# A minibinder against a (2Fe-2S) ferredoxin domain

The target is a (2Fe-2S) ferredoxin domain-containing protein from Rhodospirillales, and the starting design is a 91-residue minibinder.

Target: MPEDPPPFFDHHVFVCTNKGGCADEGSKKLAKHMKSQAKAMGLKRVRVNTTGCMGRCKFGPVFAVYPEGVWYSPQDRDDVEEILATHLRDGGRVERLMLPGRKR

Starting design: NERERLLEDIRRRVYEQLRNLEGFGENGEERTFRVNLIFLRRDEETGELRRVENWGELDAESIEEMVQSLQYAADIFQMDALLEMTIERIN

Co-folded model of the target and the binder:
């Protein structure tokens, strides 16, 4: 079997913008901030896109990072910047912002 | 297996809808798409498959990038089977 191709981006972030949920908690503005700050930091291998409900809106803003499968709930711009620096730039994790494991 | 079938179904549908889009993938030009999805998700309590509708706004520079993005979405949305996929360009 051929090996899997490399990811197109090192990190692909999906942001829930469901109305009546994450969007009411400002997730669209936080996604825009992440996009602009990734560019300002020179992070070329980061993609940020938006979706409807990913099933976890009770946690407030929900950001899912793939291919890692790591989910965060940043509450403000400073939280977004910490995710950018610690995880997306440096390969670590911001444990205080991580959501609990998903139920199957 | 079922997961492999789902991921291949996603690939097939993305190509069906984007293979004839003029110029896409040729020079690294990013385009933005609205994707609407109707899929089945198993209810863990009843064991029944439920119909779920969802969407995404996805940027991509190639068909293969769209395939990868929507394969991630399958895990994000916990899809068990895909019923419908519509991809429309939005500039």
């Amino acid at each position: 079997m051929p090996e899997d191709p490399p990811p197109f981006f090192d990190h692909h972030v999906f942001v829930c913008t469901n109305k009546g949920g994450c969007a009411d908690e400002g997730s669209k503005k936080l996604a825009k901030h992440m996009k602009s700050q990734a560019k300002a930091m020179g992070l070329k291998r980061v993609r940020v896109n938006t979706t409807g409900c990913m099933g976890r809106c009770k946690f407030g803003p929900v950001f899912a990072v793939y291919p890692e499968g790591v989910w965060y709930s940043p509450q403000d711009r400073d939280d977004v910047e910490e995710i950018l620096a610690t995880h997306l730039r440096d390969g670590g994790r911001v444990e205080r912002l991580m959501l609990p494991g998903r139920k199957r | 297996n079922e997961r492999e079938r789902l991921l291949e179904d996603i690939r097939r549908r993305v190509y069906e809808q984007l293979r004839n889009l003029e110029g896409f993938g040729e020079n690294g030009e990013e385009r933005t798409f609205r994707v609407n999805l109707i899929f089945l998700r198993r209810d863990e309590e009843t064991g029944e498959l439920r119909r779920v509708e969802n969407w995404g706004e996805l940027d991509a520079e190639s068909i293969e990038e769209m395939v990868q993005s929507l394969q991630y979405a399958a895990d994000i949305f916990q899809m068990d089977a895909l019923l419908e996929m519509t991809i429309e360009r939005i500039n």

The binder's second strand runs along target residues Asn49 to Cys53, held by backbone hydrogen bonds, with binder Asp59 reaching the target's Lys35, Arg47 and Asn49. The binder's second helix lies across the neighbouring sheet. Its Glu64, Glu65 and Gln68 gather around target Phe8, while its Tyr72, Ile76 and Phe77 cover a largely nonpolar patch that includes target Phe14, Met54, Tyr66 and Trp71. Binder Asp75 and Gln78 meet the target's basic tail, Arg102 to Arg104.

All structures and outcomes here are computed from models of the interface, and none is measured. Each design edits the binder's parent sequence, meaning the best sequence up to that point, and is compared with it.

## The paired strand and the helix beside it

The binder bearing p.Gly56Ala and p.Glu65Trp is predicted to hold the target less well than the parent sequence. Ala56, in the strand, settles against target Thr51. Trp65, in the helix, spreads over target Pro7, Phe8, Phe9 and His12 but gives up the glutamate's salt bridge to Arg47. Nearby salt bridges change partners, and the added nonpolar contact brings no net benefit.

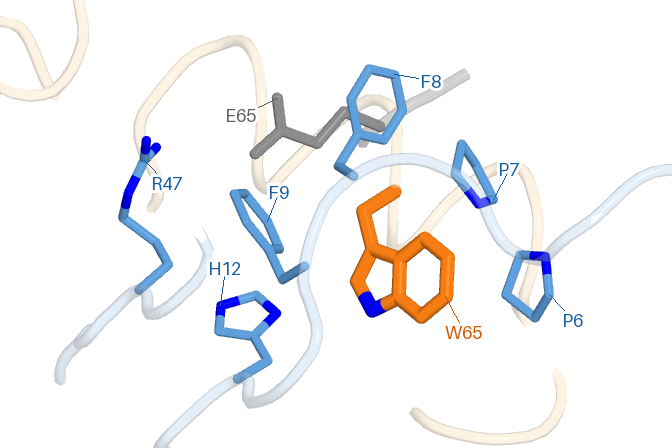
The p.Glu65Trp edit near target Phe8, Phe9, His12 and Arg47, with the old side chain gray, the new one orange and target residues blue. These views use one predicted model apiece and draw its polar contacts as dashes; the text goes by what most predictions agree on, which may be fewer bonds.

Owing to p.Phe77Leu, the modelled complex weakens. Phe77, late in the helix, touches both Thr51 and Met54 of the target, whereas leucine reaches only Met54. Binder Trp55 also loses Thr51, suggesting that the broad ring helps close the seam between the binder's helix and strand.

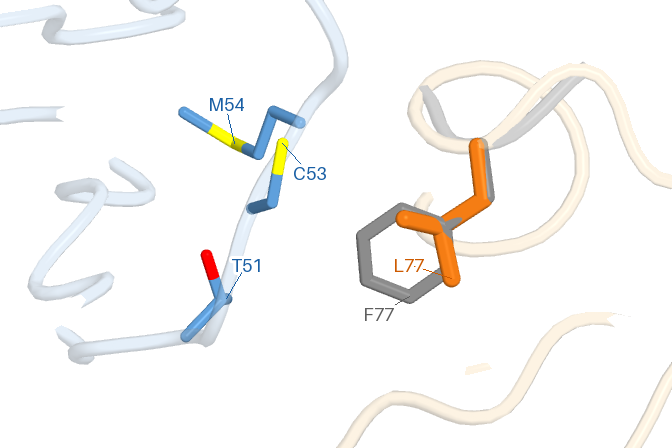
The p.Phe77Leu edit with target Thr51, Cys53 and Met54.

For the variant with p.Glu57Met and p.Glu64Ala, predicted binding is about level with the parent sequence. Strand position 57 keeps its backbone bond to target Thr50 and adds one to Asn49, and Ala64 still touches target Phe8. Neither glutamate seems essential. Binder Glu30, Asp59 and Glu65 lose salt bridges while Glu29 gains one to target Lys39, so these exposed pairings look negotiable.

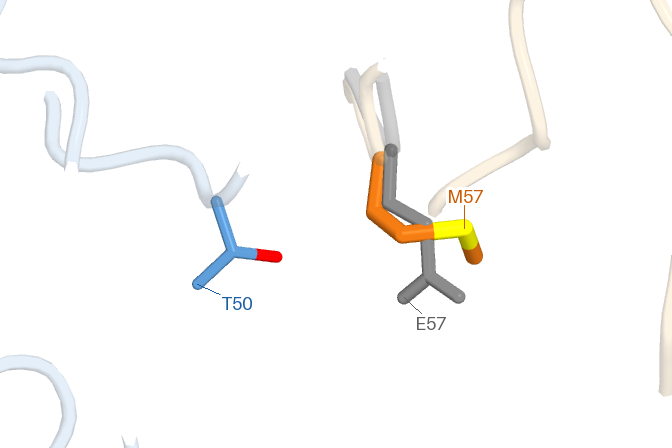
The p.Glu57Met edit beside target Thr50.

Consider p.Asp75Ser with p.Phe77Val: predicted affinity falls far below that of the parent sequence. Ser75 still rests on target Tyr66 but lacks the aspartate's hydrogen bond to it and its links to Arg102. Val77 only grazes target Cys53 and Met54. Both side chains shrink at the same end of the helix, and their shares of the loss cannot be separated.

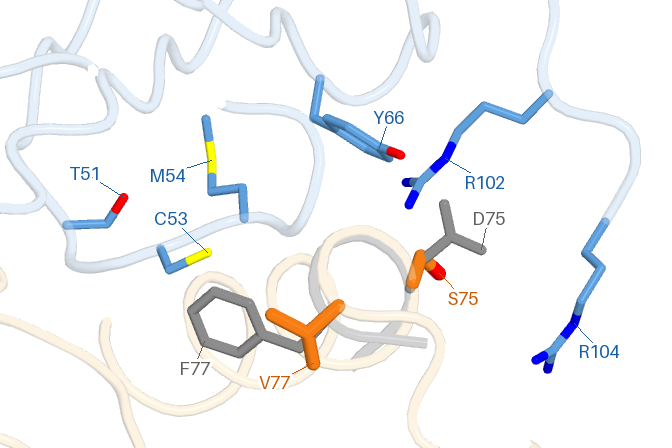
The p.Asp75Ser and p.Phe77Val edits with target Thr51, Met54, Tyr66 and Arg102.

The binder bearing p.Glu64Met and p.Ile76Trp is expected to bind far worse than the parent sequence, and the model finds no reliable placement for it. In the parent, Glu64 lies against target Phe8, and Ile76 nestles among target Phe14, Met54, Tyr66 and Trp71. An indole may overfill that site, but neither edit is tested alone.

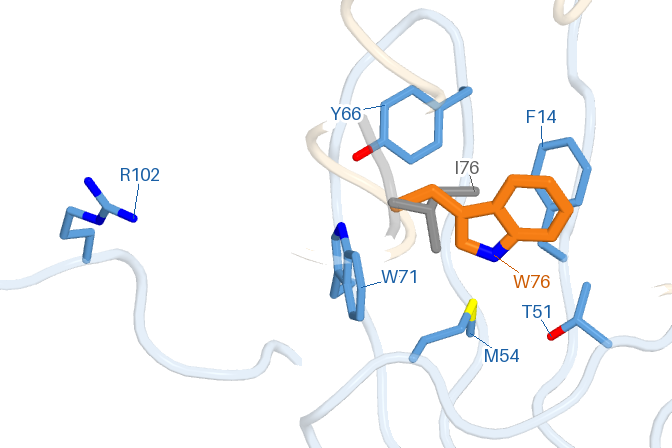
The p.Ile76Trp edit with target Phe14, Met54, Tyr66 and Trp71.

With p.Glu57Thr and p.Leu58Asn, the computed complex weakens. Thr57 preserves the strand's backbone bond to target Thr50. Asn58 replaces leucine's packing against target Asn49 with a hydrogen bond, and binder Trp55 slips off Thr51. An exposed hydrogen bond competes with water, so it may be poor payment for lost packing.

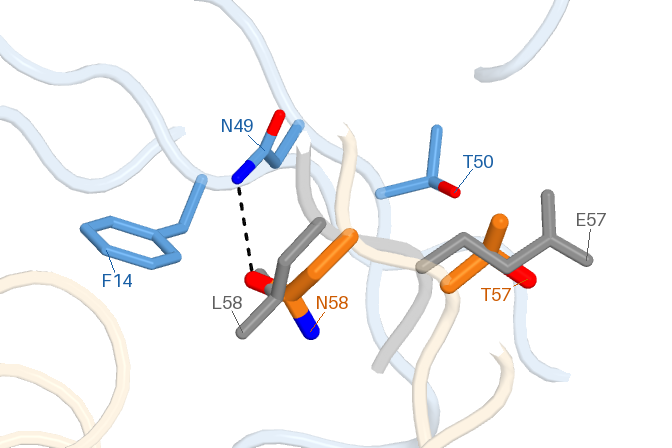
The p.Glu57Thr and p.Leu58Asn edits with target Phe14, Asn49 and Thr50.

## The helix over the sheet and the basic tail

Predicted binding for the p.Ser69Ala and p.Thr86Ile variant shows a large loss relative to the parent sequence, with no dependable binding position. In the parent, Ser69 only brushes target His12 and Phe14, and Thr86, in the third strand, has no lasting contact with the target. The contacts do not explain this result.

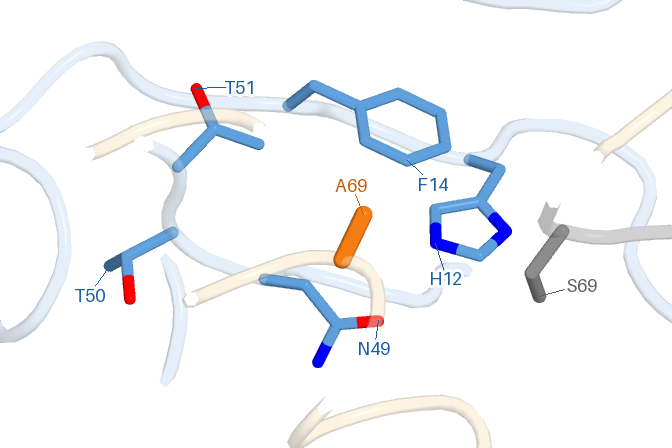
The p.Ser69Ala edit near target His12 and Phe14, with the variant laid onto the earlier design's pose.

Consider p.Ser69Ala with p.Gln78Glu: predicted affinity rises above that of the parent sequence. Ala69 sits as lightly on target His12 and Phe14 as serine does. Glu78, in the loop after the helix, exchanges a hydrogen bond to the backbone of target Lys103 for a salt bridge with Arg102, and binder Gln68 gains a hydrogen bond to His12. An acid suits this basic tail, though the credit belongs to the pair. Since Ala69 is tolerated here, the preceding loss more likely involves Ile86. Both edits enter the parent sequence.

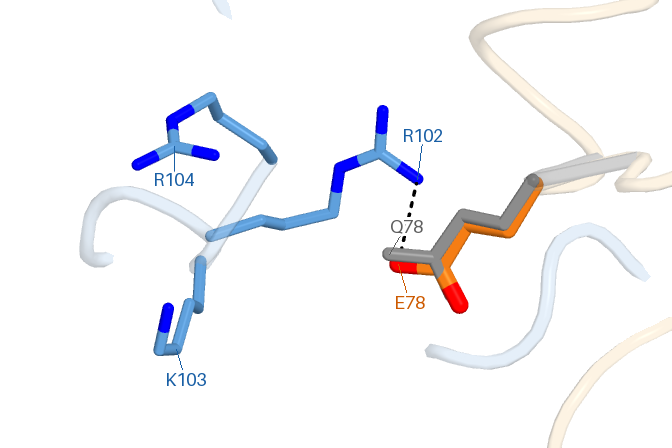
The p.Gln78Glu edit beside target Arg102, Lys103 and Arg104.

The binder bearing p.Asp9Glu and p.Trp55Val is predicted to grip the target less well than this new parent sequence. Position 9, in the first helix, stays clear of the target. Val55 keeps the strand's backbone bond to target Gly52 but loses the indole's cover over Thr51 and Gly52, which is the likelier cause.

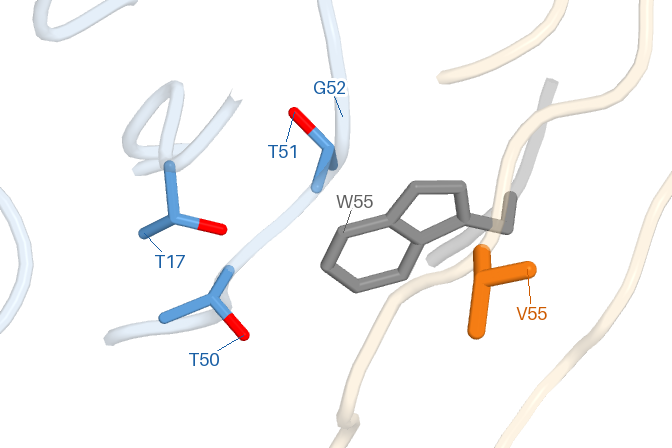
The p.Trp55Val edit with target Thr17, Thr50, Thr51 and Gly52.

With p.Asp75Glu, the modelled complex stays about as strong as before. Glu75 still leans on target Tyr66 and keeps the backbone hydrogen bond to Arg102. The aspartate's hydrogen bond to Tyr66 and salt bridge to Arg102 both go, so they appear to contribute little. The parent keeps Asp75.

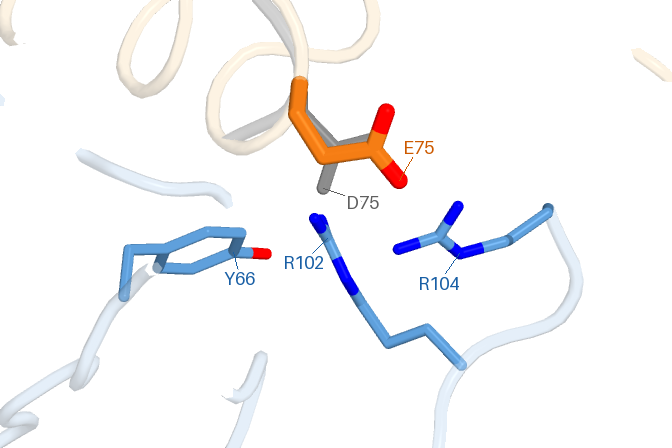
The p.Asp75Glu edit with target Tyr66, Arg102 and Arg104.

For the p.Ala73Leu variant, computed binding shows a gain over the parent sequence. Ala73, in the helix, makes no persistent contact, whereas leucine reaches target Phe14. It probably fills spare room beside binder Tyr72 and Ile76, enlarging the nonpolar interface. Binder Glu78 also comes to rest on target Arg104, and Gln68 trades its His12 bond for contact with Phe8. Leu73 joins the parent sequence.

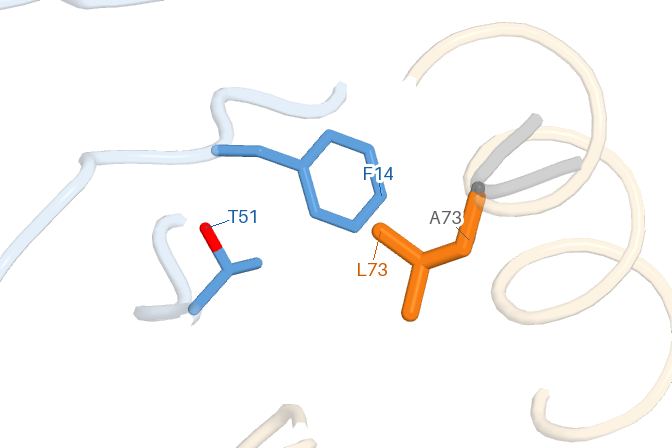
The p.Ala73Leu edit with target Phe14 and Thr51.

## The nonpolar patch and its borders

Consider p.Glu64Val with p.Phe77Thr: predicted affinity is lower than for the parent sequence. Val64 maintains contact with target Phe8, but Thr77 cannot reach Thr51 as the ring does. Binder Leu73 leaves target Phe14 for Thr51, as though moving into the vacancy. This fits the other losses seen when position 77 shrinks, although Val64 may contribute.

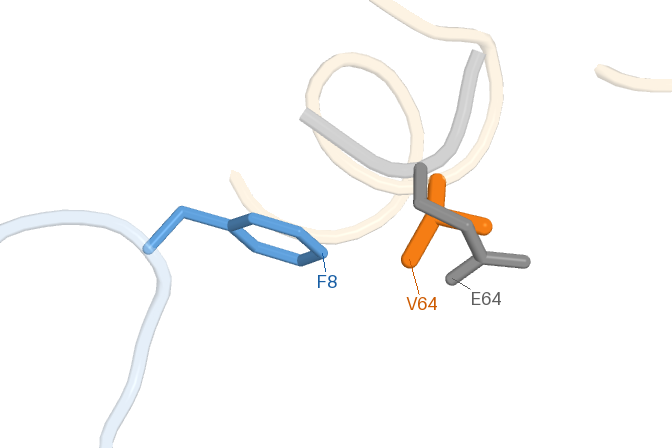
The p.Glu64Val edit beside target Phe8.

The binder bearing p.Ile76Arg is predicted to hold the target far less well than the parent sequence. Arginine hydrogen-bonds to target Met54 and Tyr66 but loses isoleucine's contact with Phe14 and its backbone bond to Arg102. Binder Asp75 and Glu78 lose contacts with the tail too. A long, charged side chain seems ill suited to this nonpolar hollow beside a positive tail.

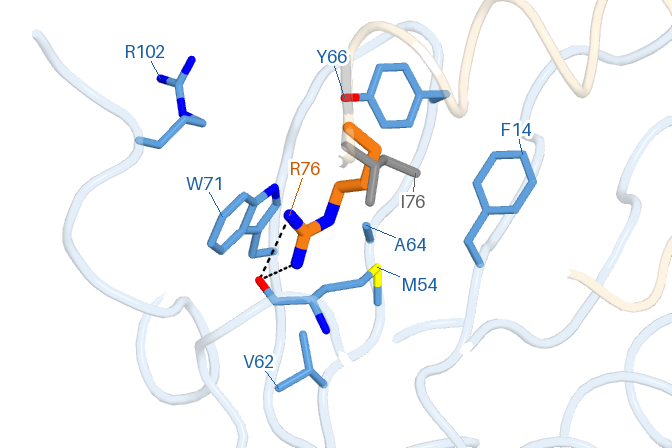
The p.Ile76Arg edit among target Phe14, Met54, Tyr66, Trp71 and Arg102.

With p.Glu44Gln and p.Tyr72Phe, the complex is expected to hold about as well as before. Gln44, in a loop, lets go of target Arg104. Phe72 meets the same target residues as tyrosine: His12, Phe14, Tyr66 and Pro67. The ring appears to do the work, with little need for its hydroxyl. Neither edit is kept.

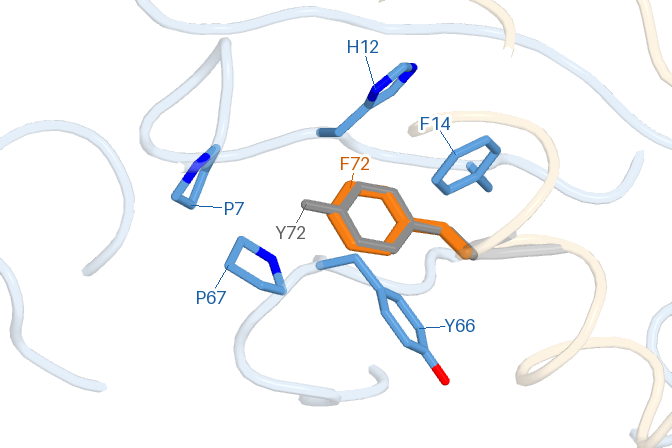
The p.Tyr72Phe edit with target His12, Phe14, Tyr66 and Pro67.

Predicted binding for the p.Gly56Ala and p.Glu61Val variant is on a par with the parent sequence. Ala56 again turns a glancing contact into a firmer one with target Thr51, while Val61, in a loop, drops a faint contact with Arg47. Neither edit is kept, but the tolerance of Ala56 points to Trp65 as the likelier trouble in the first design.

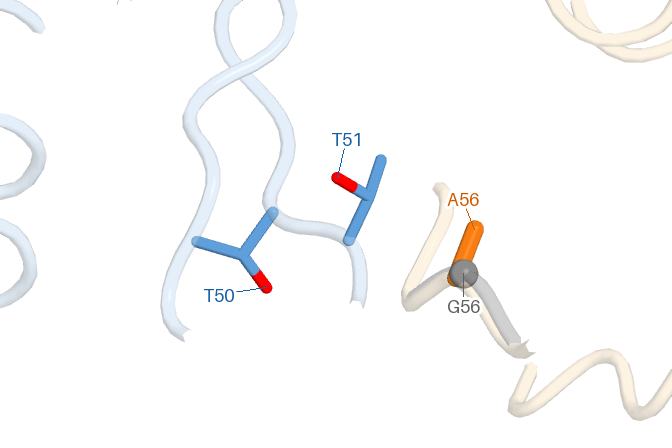
The p.Gly56Ala edit beside target Thr50 and Thr51.

Consider p.Asp59Leu with p.Ile76Trp: modelled affinity drops far below that of the parent sequence. Leu59 retains backbone bonds along the strand but cannot form the salt bridge to target Lys35. Trp76 extends to target Val62 and Ala64 and loses the backbone bond to Arg102. Farther along the helix, binder Glu64 and Glu65 lose target Phe8. The bulky ring may lever the helix out of place, though Leu59 could share the blame.

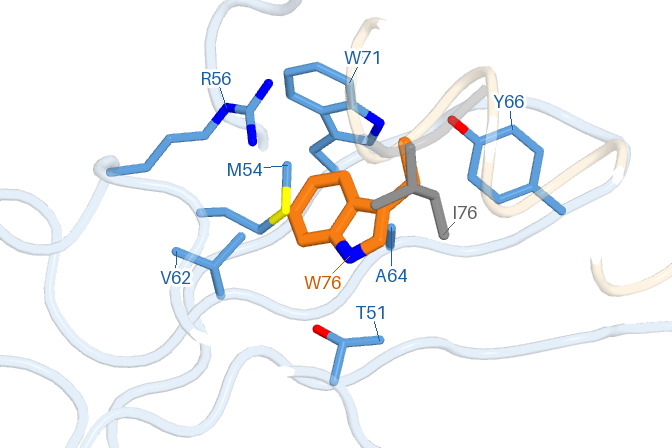
The p.Ile76Trp edit among target Met54, Val62, Ala64, Tyr66 and Trp71.

## The two ends of the helix

The binder bearing p.Ser62Gly and p.Glu64Arg is predicted to bind far worse than the parent sequence, and its position on the target is uncertain. In the parent, Ser62 skims target Phe8 from just before the helix, and Glu64 rests against it. Glycine may loosen the start of the helix, while arginine reverses a charge near it. There are no trustworthy new contacts to distinguish these explanations.

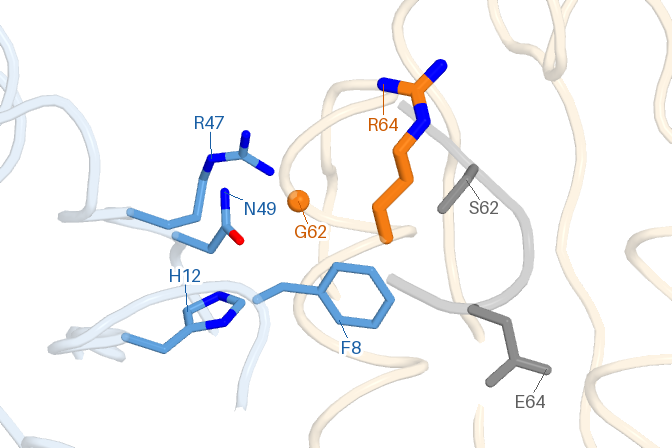
The p.Glu64Arg and p.Ser62Gly edits near target Phe8, His12 and Arg47, with the variant laid onto the earlier design's pose.

Owing to p.Glu64Lys, the computed complex weakens greatly. Position 64 loses target Phe8 and the whole binder shifts, parting binder Glu30 from target Arg47 and binder Trp55 from Thr51. Since alanine is tolerated here in an earlier pair, introducing a positive charge seems more harmful than removing the acid. That charge may disfavor the start of the helix or its approach to a site rich in basic residues.

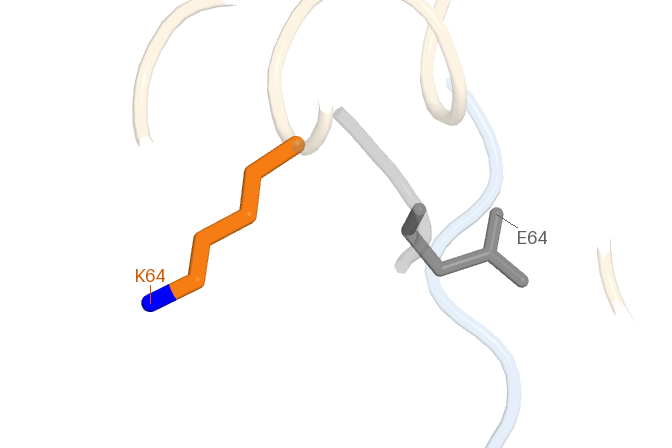
The p.Glu64Lys edit, with the old binder laid onto the new pose and no target residue close enough to be drawn.

For the p.Asp75Ile variant, predicted binding roughly matches the parent sequence, which stays unchanged. Isoleucine keeps the contact with target Tyr66 and the backbone bond to Arg102, without the aspartate's polar side-chain links. As with glutamate, their loss costs little, which suggests that Val77 matters more than Ser75 in their shared design.

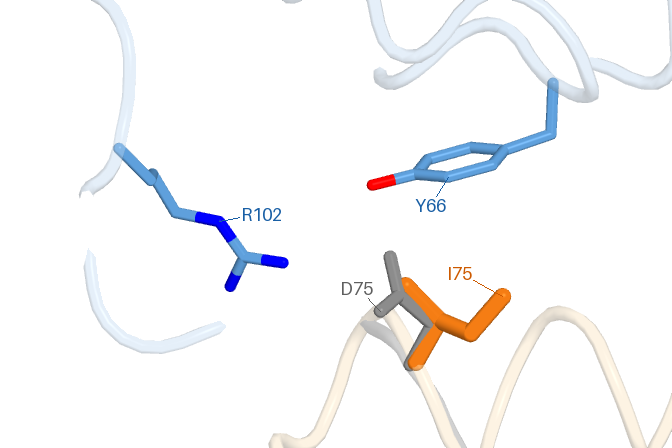
The p.Asp75Ile edit with target Tyr66 and Arg102.

## What the target asks of a binder

The best design carries p.Ser69Ala, p.Ala73Leu and p.Gln78Glu. It is predicted to bind far better than the starting design, and its interface is modelled with confidence.

Final design: NERERLLEDIRRRVYEQLRNLEGFGENGEERTFRVNLIFLRRDEETGELRRVENWGELDAESIEEMVQALQYLADIFEMDALLEMTIERIN

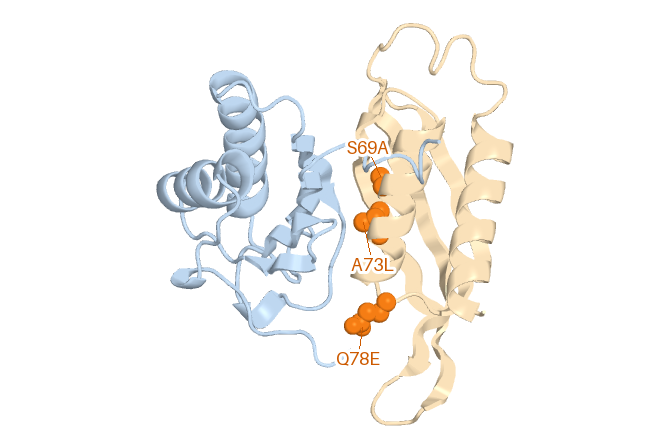
The whole final complex, with the target pale blue, the binder pale orange and side chains that differ from the start as orange spheres.

The predictions favor a strand paired with target Thr50 to Gly52 and a helix fitted closely over the patch around target Phe14. On the strand, they favor keeping Trp55 over target Thr51 and Gly52, and Leu58 against Asn49, although both are changed only in pairs. On the helix, they favor an aromatic ring at 72, leucine at 73, the compact isoleucine at 76 and phenylalanine at 77. An acid at binder position 78 suits target Arg102 and appears in an improved design alongside Ala69.

Binder position 75 accepts aspartate, glutamate or isoleucine, and positions 44, 56, 57 and 61 show some freedom. The clearest things to avoid are arginine at 76, lysine at 64 and a smaller side chain at 77. Paired edits also caution against tryptophan at 65 or 76, arginine at 64 and isoleucine at 86. Overall, the models favor filling spare nonpolar space while leaving the seating of the helix and strand undisturbed.